Side-chain replacements in a minibinder against a bacterial RelE/ParE family toxin

The site on this type II toxin-antitoxin system RelE/ParE family toxin poses a mixed chemical problem: nonpolar alanines and leucines share a helical surface with arginines and glutamate. A binder must cover the former without burying the latter unpaired. All structures and binding outcomes here are computed predictions, not measurements.

Target sequence: MIYEVSLTPAAARQLRKFDPQVRRRVQAAIELLATEPRPPAATRLVGGNGEWRVRTGDYRIVYEIVDERLLVLVLTVGHRREIYQRH

Starting 85-residue minibinder: MEIKENEKITGEEILEVIKEKFPEIKVKEELKEILSNRKVIFQLVDLGGPAIALIVEAKDPESGEIVDWVLVVDKEGNPRLRKFL

This is the structural model for those sequences.
Amino acid sequence: MIYEVSLTPAAARQLRKFDPQVRRRVQAAIELLATEPRPPAATRLVGGNGEWRVRTGDYRIVYEIVDERLLVLVLTVGHRREIYQRH
Amino acid sequence: MEIKENEKITGEEILEVIKEKFPEIKVKEELKEILSNRKVIFQLVDLGGPAIALIVEAKDPESGEIVDWVLVVDKEGNPRLRKFL
């Protein structure tokens, strides 16, 4: 079963701003979610809105899974240190 | 075979990596054709499952330029090419 992948405008901007090497890694991980939206490496964010997270290197992808639409919606992508340092 | 991340390798070399590290993936003829005579940037990503993703350089038919594409190989061995966003 193949899901459609969509990025929020914020996630798309974040992805475009990465260095090419990082962008390739992050985009490759995103495209894998289309074939397996709940891979073994995924973590559900407890206490939130049912968001999911995967890591690839020092980067993470936060996304939602909408099974009734066969959709993976990528909410944010970013370096884990930037998340902690965002005040 | 030890391949470093972001190293360019031949499609033939990546087929050997798939056979060695992901033997459950069937190497279908379509996958061999996609990788034939191509350079592959070794950005192999797995998320703990049998599906993998790679980066390949290929001509964009709209622009005529050589650009990067994501090659996803699912757990049944079906390849799919997606242009970078």

Initially, binder V45, L47, A53 and V70 cover the helix around target A28 and L32. Binder E5, D68 and R82 form salt bridges with target R25, R24 and E31, respectively. Every replacement below is in the binder.

1. E5→W + I41→D + A51→F + I52→M is predicted to disfavor binding. Beforehand, E5 pairs with target R25, I41 rests on target R24, and A51 and I52 graze target L32. The candidate has no reliable placement; a lost salt bridge or added bulk could be responsible.

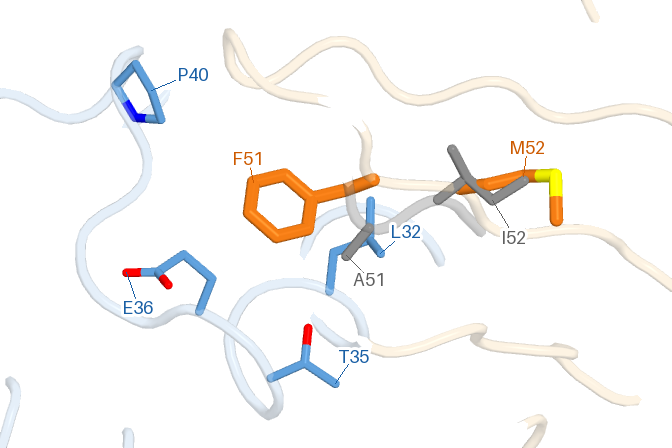
A51→F + I52→M near target L32, T35, E36 and P40, with old side chains gray, new ones orange and target residues blue. Only one of the repeated predictions is pictured each time, with dashes for its possible hydrogen bonds; a bond that most other predictions lack is treated as absent in the text.

2. According to the structural model, A53→Y decreases binding. This strand alanine fits against target A28 and L32. The new contacts are uncertain, but a phenol ring plausibly needs more room than the helix leaves.

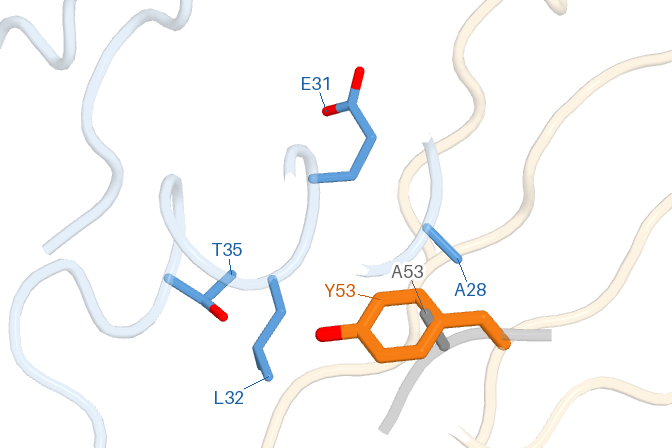
A53→Y beside target A28, E31, L32 and T35.

3. The binder bearing V70→K + V72→N + F84→Q is expected to engage the target far less tightly than the best design so far. The strand valines and loop phenylalanine together cover target R24, Q27, A28 and E31. No dependable complex emerges, perhaps because the polar replacements remove that nonpolar cover.

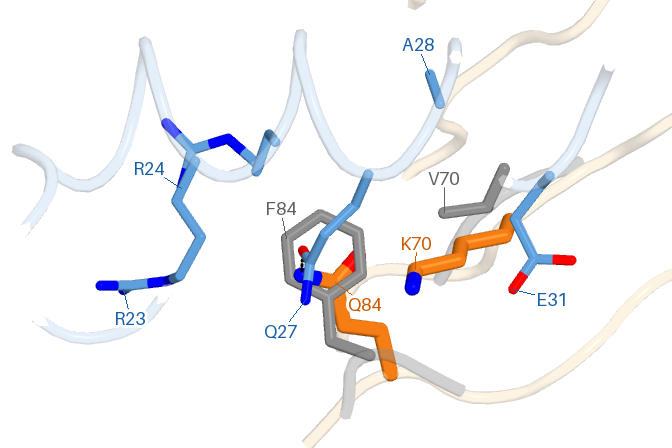
V70→K + F84→Q with target R23, R24, Q27, A28 and E31.

4. The model suggests that I41→D + A53→V + R82→H + F84→I leaves affinity far lower than before. Originally, I41 and F84 meet target R24, A53 meets target A28 and L32, and R82 pairs with target E31. The new arrangement is unresolved, and no single replacement can be blamed.

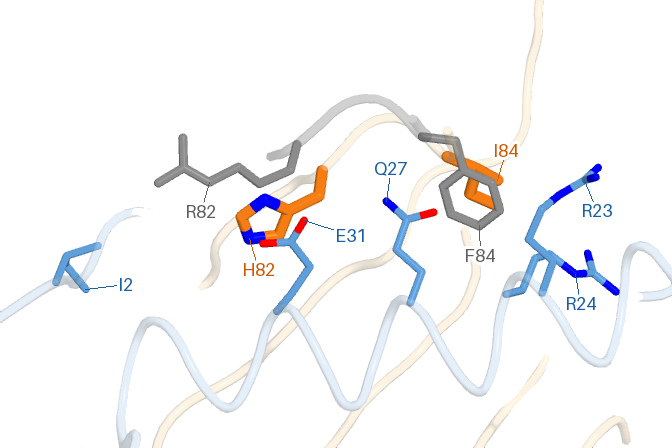
F84→I + R82→H with target I2, R23, R24, Q27 and E31.

5. What L47→I does to predicted binding is essentially nothing. The loop leucine contacts target L32, L33 and P39, with a backbone hydrogen bond to target A41. Isoleucine lacks that bond but keeps the packing and adds target A29 and V54, while binder V45 shifts from target L32 to R25. These changes may cancel, and leucine stays.

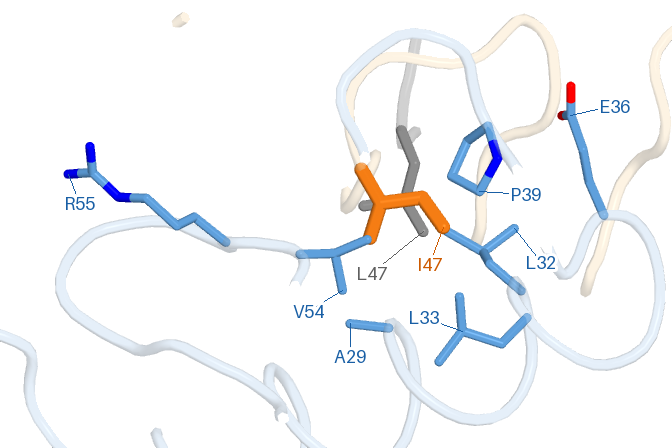
L47→I among target A29, L32, L33, P39 and V54.

6. V70→D probably makes a worse binder, by prediction. The strand valine lies against target Q27, A28 and E31. Aspartate cannot be placed with confidence, but would presumably be costly to bury beside an alanine and another acid.

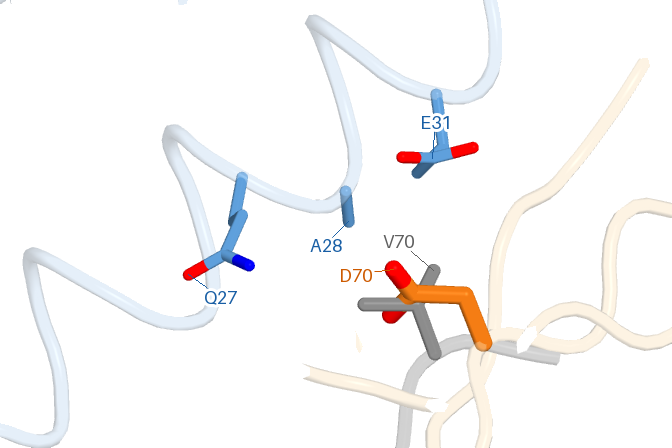
V70→D facing target Q27, A28 and E31.

7. N6→M + L47→R + G48→M + I52→M within the binding region is computed to disfavor binding. N6 originally hydrogen-bonds to target R24, L47 occupies the nonpolar patch, and G48 and I52 brush target P40 and L32, respectively. Charge at position 47 is one possible cause, though no trustworthy complex is available to check.

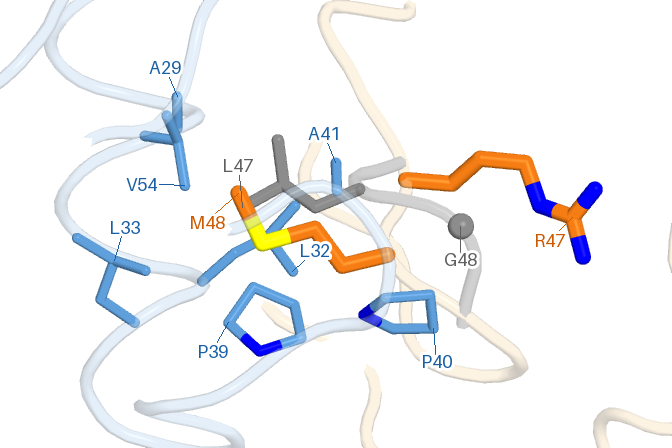
L47→R + G48→M overlaid on the earlier design's pose, near target L32, L33, P39 and P40.

8. According to the structural model, F84→E leaves binding about the same. Phenylalanine leans on target R24 and Q27, whereas glutamate only skims target R23 and Q27; binder V45 gains contact with target R25. The ring appears dispensable, but the replacement is not kept.

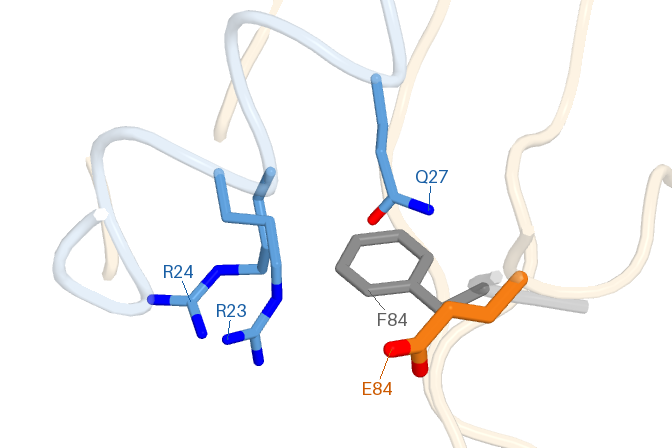
F84→E beside target R23, R24 and Q27.

9. The binder bearing L47→V + A51→M + V70→Y + F84→A is predicted to engage the target less tightly than the best design so far. The replacements resize side chains along the target helix from R24 to T35. This may spoil the fit, although the resulting contacts are undetermined.

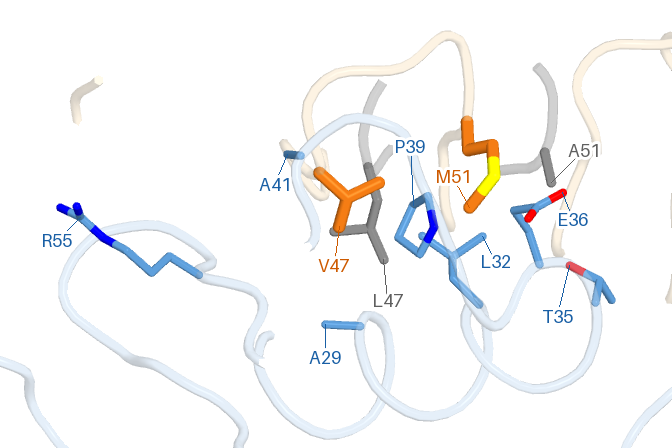
L47→V + A51→M near target A29, L32, T35 and P39.

10. The model suggests that V45→N + D46→E + P50→E, all in loops, leaves affinity higher than before. V45 covers target A28, A29 and L32, while N45 only grazes L32. Position 46 gives up its faint touch on target L32 and has no steady partner. E50 gains a backbone hydrogen bond to target E36, despite bringing like charges close. Removing proline frees a backbone NH, which may help, but the contacts do not clearly explain the gain. All three replacements are carried forward.

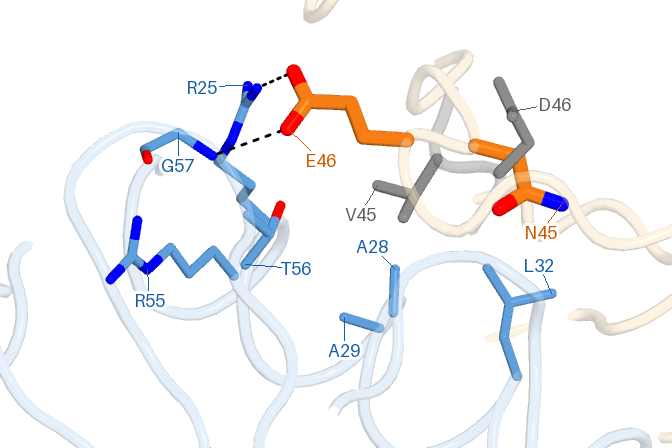
V45→N + D46→E near target R25, A28, A29, L32 and T56.

11. The effect of E46→D on computed binding is negligible. Where glutamate has no steady contact, aspartate forms a salt bridge with target R25 and hydrogen bonds to target T56 and the G57 backbone. Binder A53 loses contact with target A28, possibly offsetting these gains. Glutamate stays.

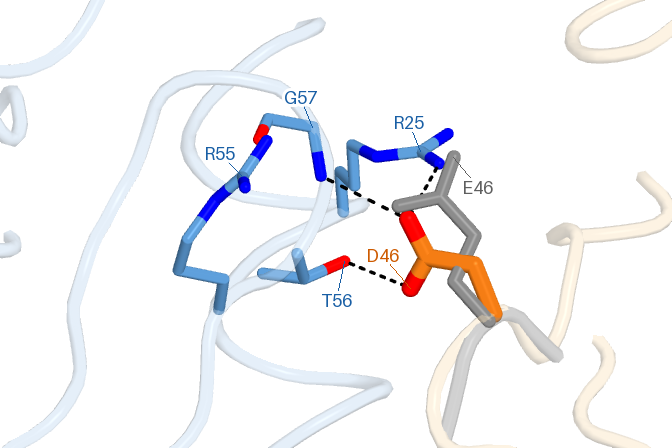
E46→D with target R25, R55, T56 and G57.

12. E24→K + S63→T + P79→K + R80→H probably makes a better binder, by prediction. The first three positions have no persistent target contact before or after. On the third strand, R80 touches target I2; H80 also reaches target A34 and E31, hydrogen-bonding to the latter. Binder E46 gains a hydrogen bond to target T56. Histidine is a plausible contributor but is not tested alone, and all four are carried forward.

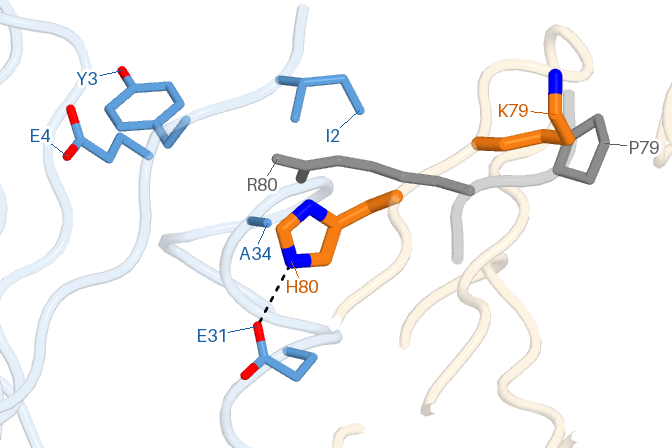
R80→H + P79→K near target I2, E31 and A34.

13. E46→Y is predicted to disfavor binding. In the best design so far, E46 now pairs with target R25 and hydrogen-bonds to target T56 and the G57 backbone. Tyrosine merely brushes target L32. Since aspartate is tolerated in candidate 11, the carboxylate seems to be what this polar corner rewards.

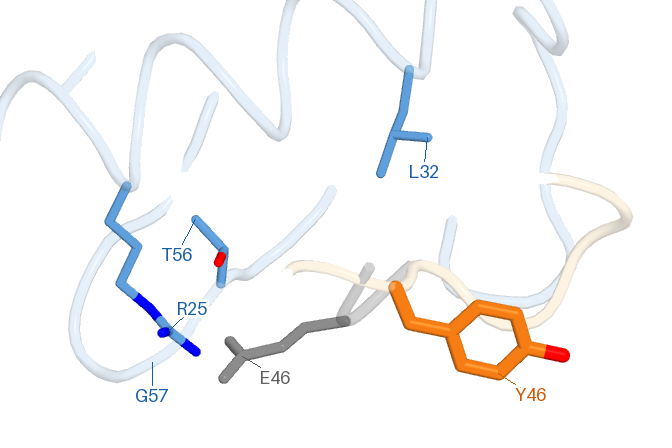
E46→Y with target R25, L32, T56 and G57.

14. According to the structural model, A51→Y greatly decreases binding. The loop alanine lightly touches target L32, T35 and E36, and tyrosine presses against L32 and E36. Binder H80 gains target T35, but binder E50 loses its backbone bond to target E36 and binder A53 loses target L32. The ring apparently makes its contacts at its neighbors' expense.

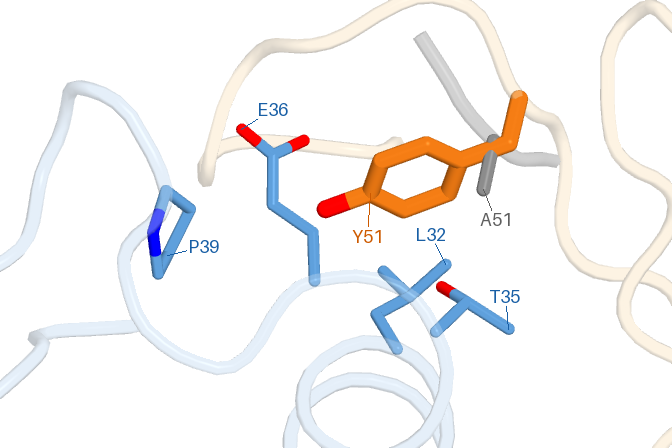
A51→Y beside target L32, T35, E36 and P39.

15. The binder bearing E5→R + E46→S + I52→L + R82→V is expected to engage the target far less tightly than the best design so far. E5 and I52 make only marginal contact, but E46 pairs with target R25, and R82 lies on target E31 and hydrogen-bonds to the target V5 backbone. No reliable geometry results; removing two acids near target R25 and shortening residue 82 could both hurt.

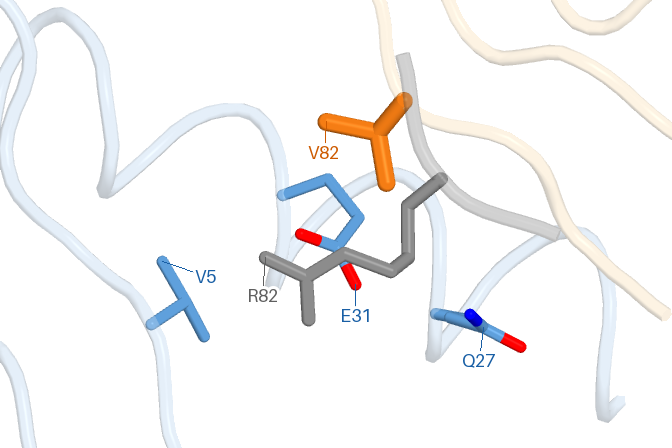
R82→V overlaid on the earlier design's pose, near target V5, Q27 and E31.

16. The model suggests that D74→Y leaves affinity far lower than before. The aspartate, on the second strand, sits against target T35. Tyrosine may crowd this end of the target helix, though its position cannot be established.

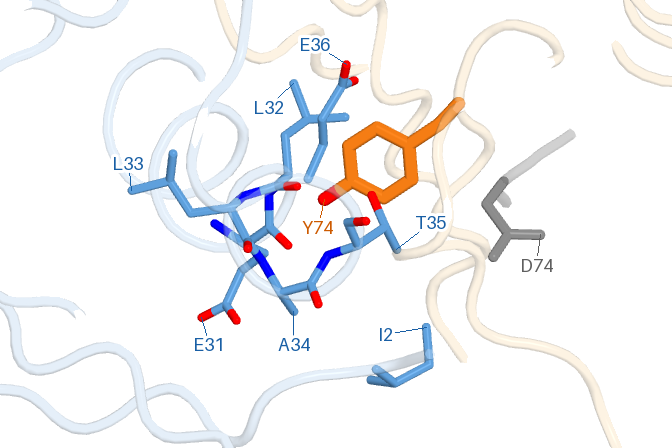
D74→Y overlaid on the earlier design's pose, near target I2, A34, T35 and E36.

17. What F84→V does to predicted binding is improve it greatly. Valine keeps the contacts with target R24 and Q27 and adds target R23. Binder D68 gains packing against target R24, and binder L85 against target A12. A compact nonpolar residue may let the terminal loop settle closer, a benefit glutamate does not give. Glutamine, isoleucine and alanine appear here only alongside other replacements, so their own effects are unknown. Valine is kept.

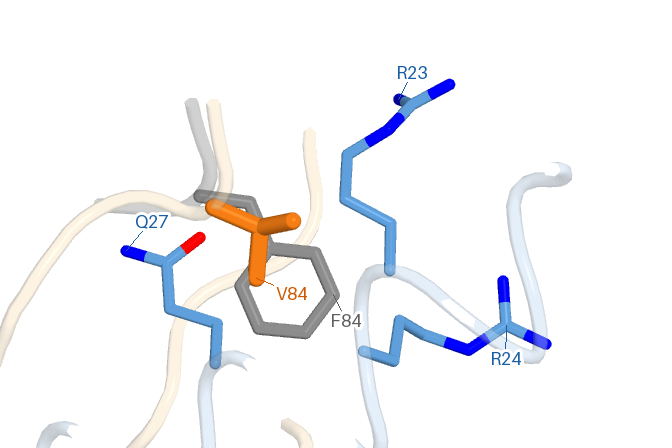
F84→V beside target R23, R24 and Q27.

The best design overall is candidate 17, carrying E24→K + V45→N + D46→E + P50→E + S63→T + P79→K + R80→H + F84→V. It is predicted to bind far better than the starting design, with a confidently modelled interface.

Final sequence: MEIKENEKITGEEILEVIKEKFPKIKVKEELKEILSNRKVIFQLNELGGEAIALIVEAKDPETGEIVDWVLVVDKEGNKHLRKVL

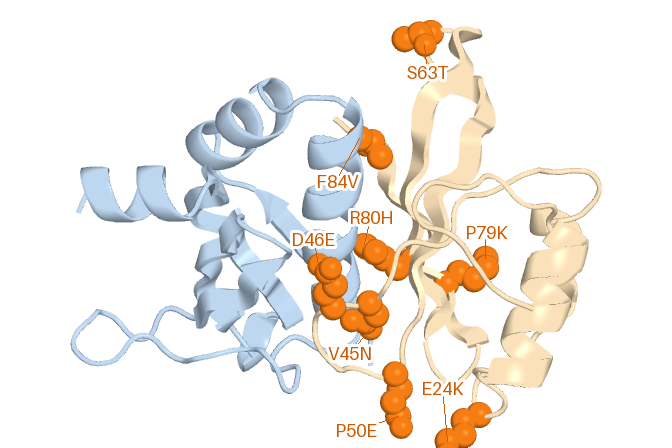
The final complex, with the target pale blue, the binder pale orange and side chains that differ from the start as orange spheres.

The predictions favor a closely fitted nonpolar center: leucine or isoleucine at binder position 47 against target A29, L32, P39 and V54, with binder A53, V70 and V72 along the target helix. Around it they favor matched polar partners: an acid at 46 for target R25 and T56, D68 for target R24, and H80 and R82 for target E31. At 84 they prefer valine to phenylalanine or glutamate, with binder L85 reaching target A12 and L15. Binder N45, E50 and H80 are supported only as parts of combined replacements. The predictions argue against tyrosine at 46, 51, 53 or 74 and aspartate at 70, suggesting that a binder should avoid bulk where the fit is already close and acidic charge over the nonpolar center.